# A Nanobody on a Glutaredoxin Domain: Reading an Interface Through Its Mutations

The target is a glutaredoxin domain-containing protein from Paenibacillus. Glutaredoxins are small proteins that carry out thiol-disulfide chemistry. The binder is a nanobody, a single antibody domain that reaches its target through three loops, CDR1 to CDR3. All structures and outcomes here were computed by a model that judges predicted interfaces; none was measured in a laboratory.

Target sequence: MLNEVLIYTKSNCIFCQKIKEWMGENKINFTDIDITNINDLKLLREIKGVPYTIIKRSGKETVICGFNPNKLRETLL

Starting nanobody: QVQLQESGGGLVAAGGSLRLSCAASGNISSILSMGWYRQAPGKERELVASIDFDDITYYADSVKGRFTISRDNAKNTVYLAMASLKPEDTAVYYCAASLAYFDEFGIKDPSLWDYWGQGTQVTVSS

This is the structural model for those sequences.
Amino acid sequence: MLNEVLIYTKSNCIFCQKIKEWMGENKINFTDIDITNINDLKLLREIKGVPYTIIKRSGKETVICGFNPNKLRETLL
Amino acid sequence: QVQLQESGGGLVAAGGSLRLSCAASGNISSILSMGWYRQAPGKERELVASIDFDDITYYADSVKGRFTISRDNAKNTVYLAMASLKPEDTAVYYCAASLAYFDEFGIKDPSLWDYWGQGTQVTVSS
């Protein structure tokens, strides 16, 4: 896997749905993590809004807050 | 880059009305959300209203029914129509823009907004 993509989401989140649709349209594999399942207290304090995307590639980590199509494209495509 | 220029602030008597404008220029095609924040002396900056480019709006409870956010795509301008103004609405009002869509909690976090105007003073006298 060239990229590891994690998307933190919640129920009733329109833009969580839209980012997942964007990922599917661009054939990007991802892991969807509901924020109610997070037990890392430091991470819980860092997630200021959803969707919250963490992209790991070759030892580099990029965090994208919200549904930001341009930054997603620059990072993943 | 994006530049935001506010206008329309001023001094108004309680019960009065003002209309703020925020003109966006530069690389504006990537903007997906715009909004208005305000900061009263000694207080933290707080969200007043937002509108995204799917036309979903949000209003702070303190301004619901009194303020209306709208946008004019042809002019790349967002407006805040403020009615029934109260002295507690006195603040510097800032326009903000973002390259992202947010959930209802994200829009309230100033750190998630990419661009800010310089602010316009609104003063409501009793």

Residues are numbered sequentially along each chain, not by an antibody scheme.

In the starting model, CDR1 sat at the target's Pro69 and Asn70, through the binder's Leu32 and Ser30. CDR2 faced a target helix, with Ile56 against Phe15 and Asp54 paired with Lys18. CDR3 did the most: Ala100, Tyr101 and Phe102 lay along the target's Cys65 to Asn68, Asp103 reached Lys10 and Val50, and Leu112 covered Lys48 and Cys65.

## Alanine 100 to leucine, tyrosine 101 to tryptophan, aspartate 103 to alanine

These three mutations fell side by side in CDR3. Ala100 had packed on the target's Gly66 and Asn68, and Tyr101 on Phe15 and Phe67. Asp103 had formed a salt bridge with Lys10 and hydrogen bonds with the backbone of Val50. The mutant was inferior to the parent sequence by the score, and the parent was kept. No trustworthy placement emerged for the new residues. Alanine cannot carry the charge that met Lys10, a plausible part of the loss, though the three changes cannot be separated.

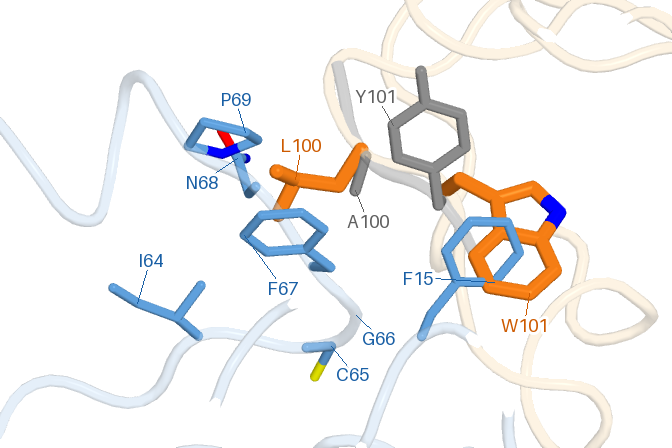
Alanine 100 to leucine and tyrosine 101 to tryptophan on the earlier pose, near target Phe15, Gly66, Phe67 and Asn68; old side chains are gray, new ones orange, target residues blue. In every panel, a dashed line is a polar contact in that particular model; the discussion ignores those that don't recur across predictions.

## Isoleucine 56 to arginine, aspartate 103 to serine

In CDR2, Ile56 had rested on the target's Phe15; in CDR3, Asp103 held Lys10 and Val50. Predicted binding was weaker with both mutations, so the parent sequence stood. The model offered no reliable contacts for either newcomer. Serine is polar but uncharged, so it could not have replaced the salt bridge to Lys10; how much the arginine contributed is unknown.

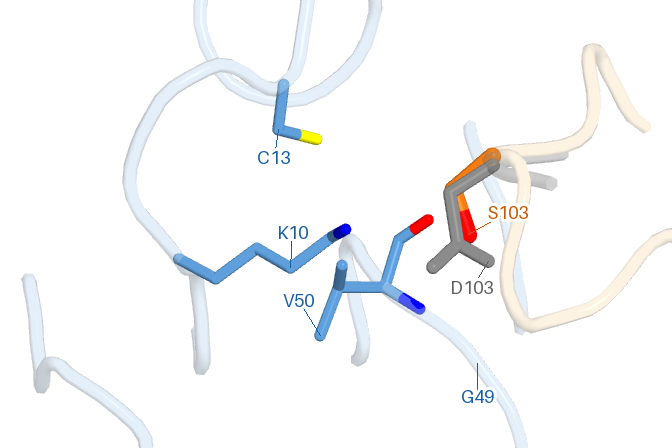
Aspartate 103 to serine, laid on the earlier pose beside target Lys10, Gly49 and Val50.

## Tyrosine 101 to tryptophan, aspartate 103 to isoleucine, phenylalanine 105 to aspartate

Tyr101 had packed on the target's Phe15 and Phe67, and Asp103 had bonded to Lys10 and Val50. Phe105 had only grazed Lys10 and Lys48. In silico, this mutant underperformed the parent sequence, which was retained. Its interface was too uncertain to read residue by residue. One possible factor is that isoleucine, being greasy and neutral, left Lys10 without its charged partner.

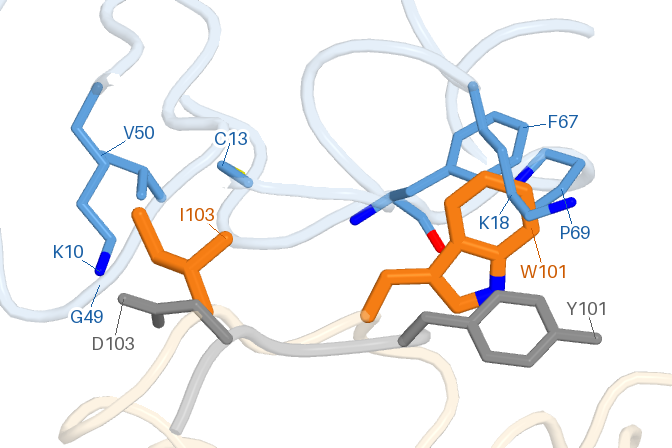
Tyrosine 101 to tryptophan and aspartate 103 to isoleucine on the earlier pose, with target Lys10, Val50 and Phe67.

## Aspartate 54 to glutamate

This single CDR2 mutation kept the negative charge and lengthened the side chain. Asp54 had formed a salt bridge with the target's Lys18. The mutant was inferior by the score, and the parent sequence remained in place. The model gave no dependable position for Glu54. Since the charge was unchanged, the extra length may have been the difficulty.

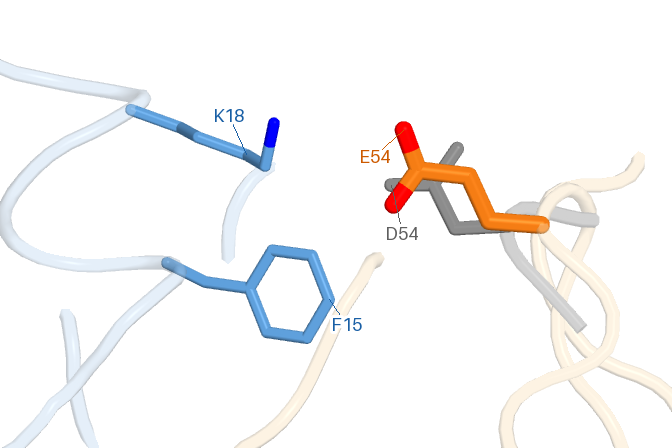
Aspartate 54 to glutamate on the earlier pose, facing target Phe15 and Lys18.

## Glutamate 104 to glutamine

Glu104, in CDR3, had no lasting contact with the target, although Lys10 lay in the neighborhood. Glutamine is nearly the same size but neutral. Predicted binding was weaker, and the parent sequence was kept. No confident new contacts were available, and the old ones do not explain the result; losing a negative charge in the region of Lys10 is one possibility.

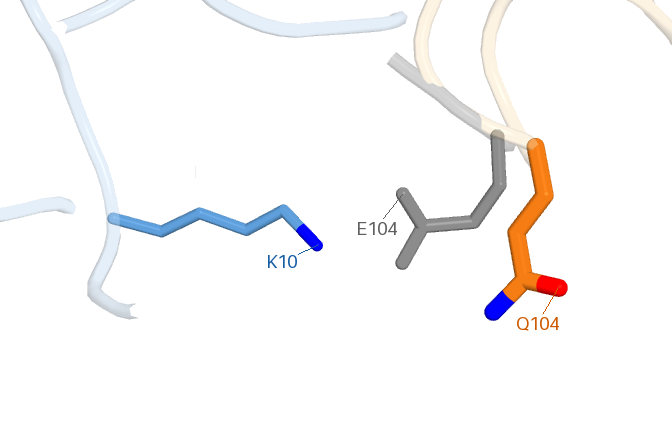
Glutamate 104 to glutamine on the earlier pose, with target Lys10.

## Phenylalanine 102 to tryptophan, aspartate 103 to glutamate

Phe102 had packed on the target's Cys65 and Gly66, next to Asp103 with its bonds to Lys10 and Val50. The pair of mutations enlarged one aromatic ring system and lengthened one acid. The parent sequence outperformed this mutant in silico and was not replaced. The new arrangement could not be modelled with confidence. Glutamate keeps the charge, so its added length may have been unwelcome, but the tryptophan changed at the same time.

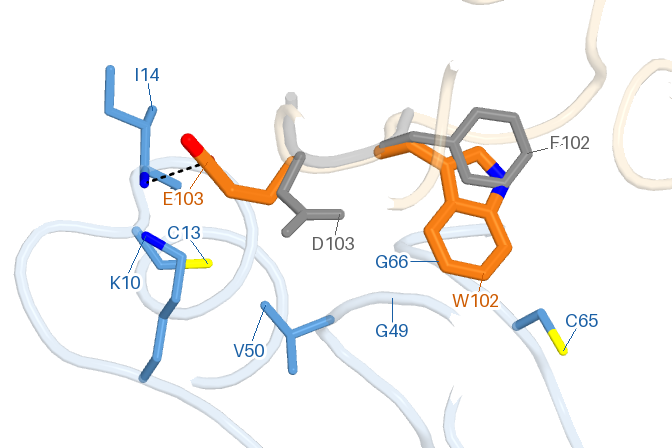
Phenylalanine 102 to tryptophan and aspartate 103 to glutamate, with target Lys10, Val50, Cys65 and Gly66.

## Aspartate 54 to phenylalanine

Here the CDR2 acid that paired with the target's Lys18 gave way to a large, uncharged aromatic ring. The mutant was far superior by the score and became the new parent sequence. Phe54 packed on both Phe15 and Lys18. The likely reason is that broad nonpolar contact with Phe15 and the carbon chain of Lys18 was worth more than the single salt bridge it replaced.

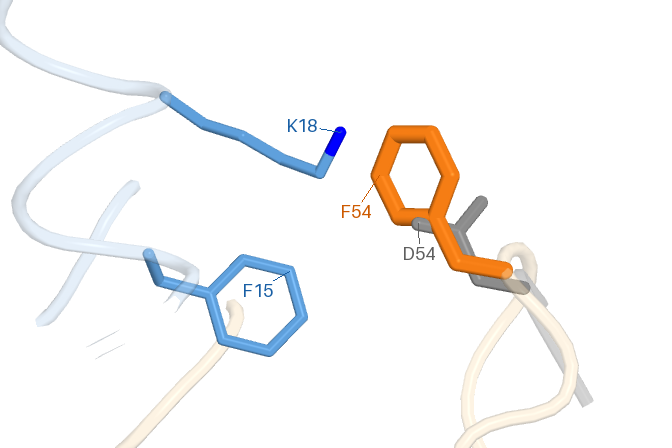
Aspartate 54 to phenylalanine, with target Phe15 and Lys18.

## Serine 30 to arginine, aspartate 103 to glycine

In the new parent, Ser30 of CDR1 hydrogen-bonded to the target's Asn70. Asp103 kept its bonds to Lys10 and Val50 and now also packed on Gly49. Predicted binding was much weaker with both mutations, so the parent sequence was unchanged. No believable pose was found. Glycine has no side chain with which to meet Lys10, which probably hurt, while the effect of arginine 30 stays unresolved.

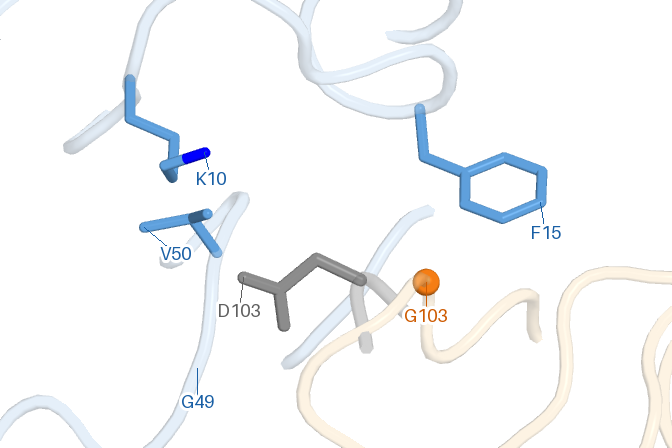
Aspartate 103 to glycine, with target Lys10, Gly49 and Val50.

## Serine 30 to isoleucine, glutamate 104 to aspartate

Ser30 was bonded to the target's Asn70, and Glu104 had by now gained a salt bridge with Lys10. The mutant underperformed in silico, and the parent sequence stayed. Asp104 preserved the salt bridge, whereas Ile30 scarcely met Asn70. Isoleucine cannot hydrogen-bond through its side chain, so the lost polar contact is the likelier cause, though not a proven one.

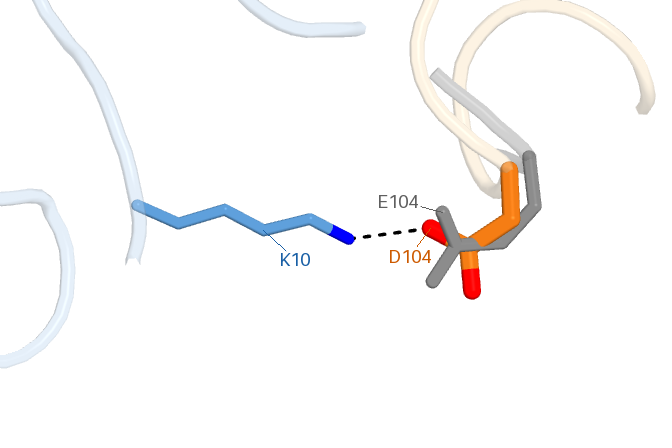
Glutamate 104 to aspartate, with target Lys10.

## Tyrosine 101 to glycine, phenylalanine 105 to glutamine

Tyr101 packed on the target's Phe15 and Phe67 and shared a backbone-to-backbone hydrogen bond with Phe67. Phe105 made only slight contact with Lys10 and Lys48. With both residues replaced, predicted binding was stronger, and the mutant became the parent sequence. Gly101 retained the backbone bond. Gln105 packed on Lys48 and its side chain bonded to the backbone of Ile47 and Lys48. Leu32 gained contact with Phe67, while Ile56 lost Phe15 and Glu104 lost its salt bridge. Glutamine's polarity suits exposed backbone, which may explain part of the gain.

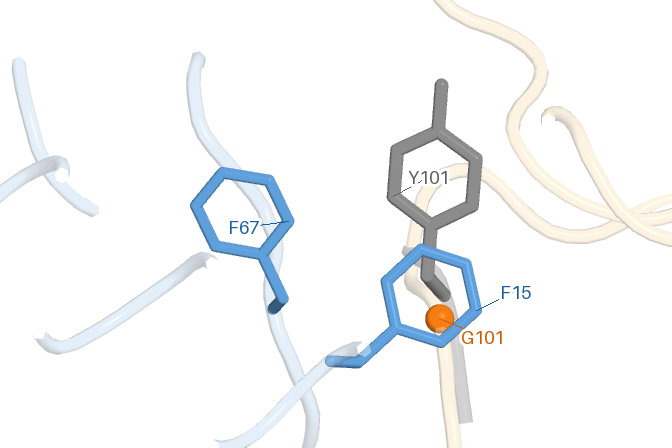
Tyrosine 101 to glycine, with target Phe15 and Phe67.

## Aspartate 103 to valine

This mutation tested Asp103 alone, with its salt bridge to the target's Lys10, its hydrogen bonds to the backbone of Val50 and its packing on Gly49. The mutant was far inferior by the score; the parent sequence was kept. The model could not place Val103 convincingly. Valine's side chain has neither charge nor hydrogen-bonding ability, so it could not have stood in for the acid.

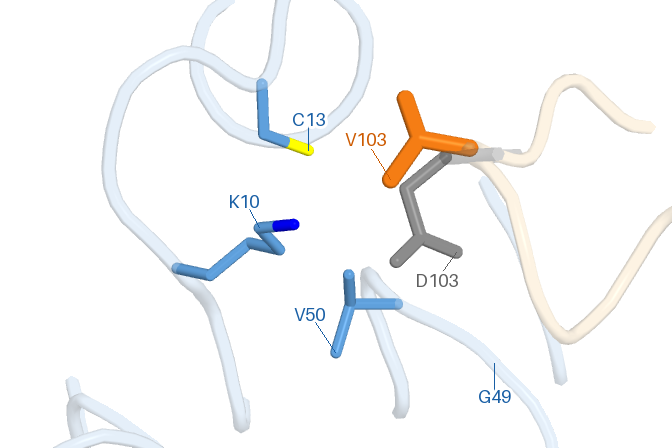
Aspartate 103 to valine, with target Lys10, Gly49 and Val50.

## Serine 30 to histidine, serine 98 to alanine, phenylalanine 102 to tryptophan

Ser30 bonded to the target's Asn70, Ser98 had no steady target contact, and Phe102 packed on Gly49, Cys65 and Gly66. The triple mutant outperformed its predecessor in silico and became the parent sequence. His30 kept the bond to Asn70 and packed on it as well; Ala98 still touched nothing lasting. Trp102 stayed on Cys65 and Gly66, and its side chain bonded to the backbone of Cys65. Tryptophan joins a large aromatic surface to a polar ring nitrogen, a plausible source of benefit, but the three mutations arrived together.

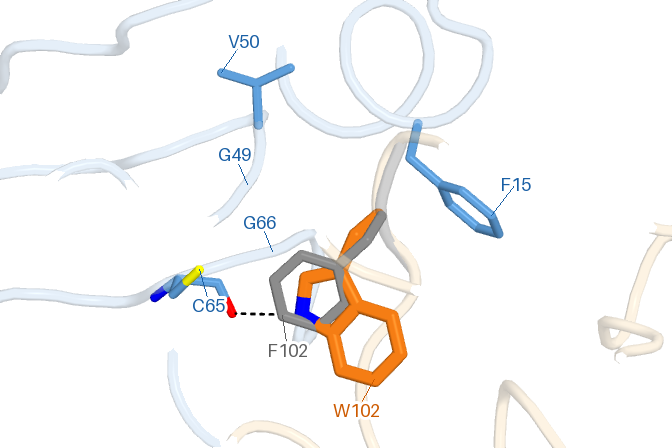
Phenylalanine 102 to tryptophan, with target Gly49, Cys65 and Gly66.

## Leucine 112 to threonine

Leu112, late in CDR3, packed on the target's Lys48 and Cys65. Predicted binding was much weaker with threonine, and the parent sequence was retained. Thr112 made no steady contact, the pose shifted, and Trp102 lost its bond to Cys65. The smaller, more polar side chain probably could not supply the nonpolar cover that leucine had given.

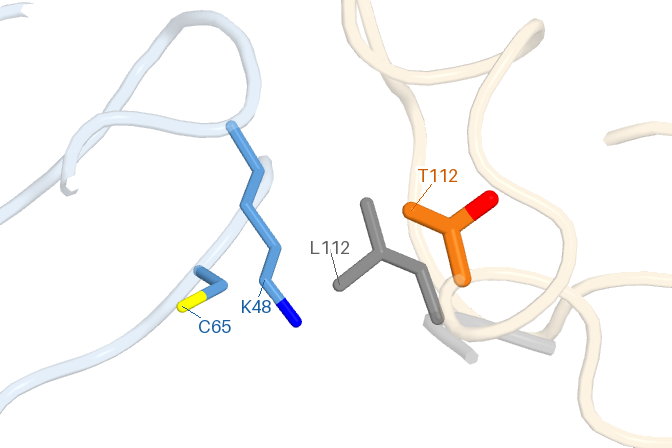
Leucine 112 to threonine, with target Lys48 and Cys65.

## Isoleucine 56 to phenylalanine, aspartate 103 to glutamate, leucine 112 to glutamate

Ile56 now packed on the target's Ile14, Asp103 held Lys10 and Val50, and Leu112 covered Lys48 and Cys65. The mutant was far inferior by the score and was set aside in favor of the parent sequence. No firm contacts were predicted for the three replacements. Glutamate 112 exchanged a nonpolar side chain for a charged one, a likely contributor among three possible ones.

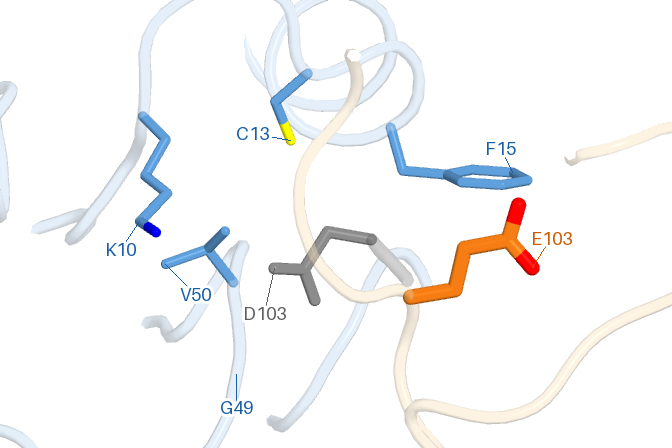
Aspartate 103 to glutamate, with target Lys10, Gly49 and Val50.

## Histidine 30 to serine

This mutation restored the original CDR1 residue. His30 had both bonded to and packed on the target's Asn70. The mutant was equivalent to the parent sequence by the score, and the parent was kept. Ser30 still bonded to Asn70 but no longer packed on it. The shared hydrogen bond may be what counts here, with the ring adding little.

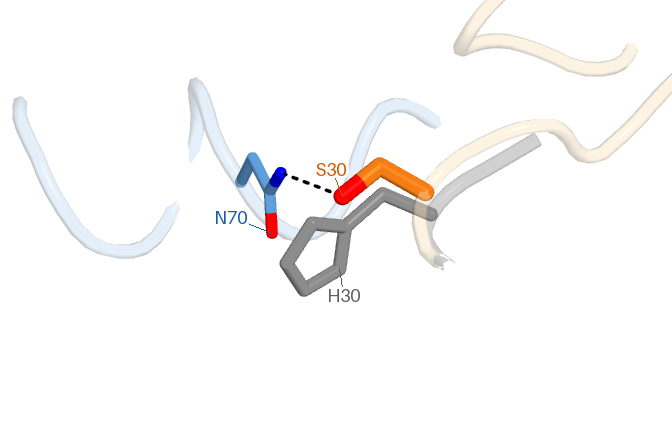
Histidine 30 to serine, with target Asn70.

## Glycine 101 to glutamate, tryptophan 102 to phenylalanine, glutamine 105 to phenylalanine

Gly101 shared a backbone bond with the target's Phe67, Trp102 packed on Cys65 and Gly66 and bonded to Cys65, and Gln105 bonded to the backbone of Ile47 and Lys48. Predicted binding was much weaker, so the parent sequence stood. The replacements had no credible pose. Phenylalanine side chains cannot make the hydrogen bonds that Trp102 and Gln105 had made, which may account for part of the loss.

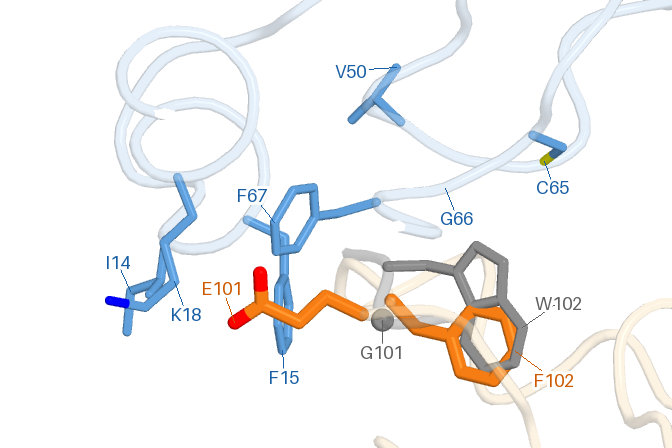
Glycine 101 to glutamate and tryptophan 102 to phenylalanine on the earlier pose, with target Cys65, Gly66 and Phe67.

## The final design

The best design was the mutant carrying His30, Ala98 and Trp102, built on the earlier Phe54, Gly101 and Gln105. Its predicted binding was far stronger than that of the starting nanobody, and its interface was modelled with confidence.

Final nanobody: QVQLQESGGGLVAAGGSLRLSCAASGNISHILSMGWYRQAPGKERELVASIDFFDITYYADSVKGRFTISRDNAKNTVYLAMASLKPEDTAVYYCAAALAGWDEQGIKDPSLWDYWGQGTQVTVSS

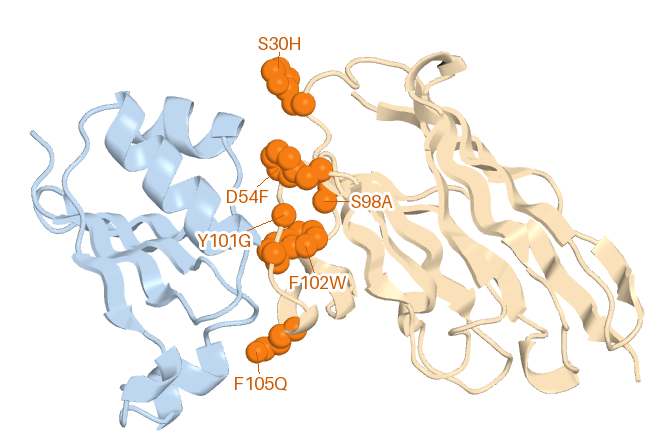
The whole final complex, with the target pale blue, the nanobody pale orange and the side chains that differ from the start shown as orange spheres.

## What this target wants from a binder

The predictions favored an aspartate at binder position 103, where it meets the target's Lys10 and the backbone of Val50. Every replacement tried there did worse. Valine did so alone; alanine, serine, isoleucine, glycine and glutamate did so alongside other changes. A short acid is the safest choice.

Position 54 favored a large aromatic over Phe15 and Lys18, and lengthening the original acid did not help. Position 112 favored leucine against Lys48 and Cys65; threonine alone was costly, and glutamate fared badly in company.

Other preferences are less certain. Tryptophan at 102, over Cys65 and Gly66, appeared in the best design but also in a losing pair with glutamate 103. Glycine 101 and glutamine 105 succeeded together, so their shares are unknown. At position 30, serine and histidine were equivalent beside Asn70, while isoleucine and arginine appeared only in losing combinations. An acid at 104 looks preferable to glutamine, even though its contact with Lys10 came and went.

Overall, the predictions favor nonpolar cover over Phe15 and Cys65, an acid for Lys10, and polar side chains where the backbone of Ile47, Lys48 and Cys65 can be reached. They advise against removing the charge at 103 or the leucine at 112.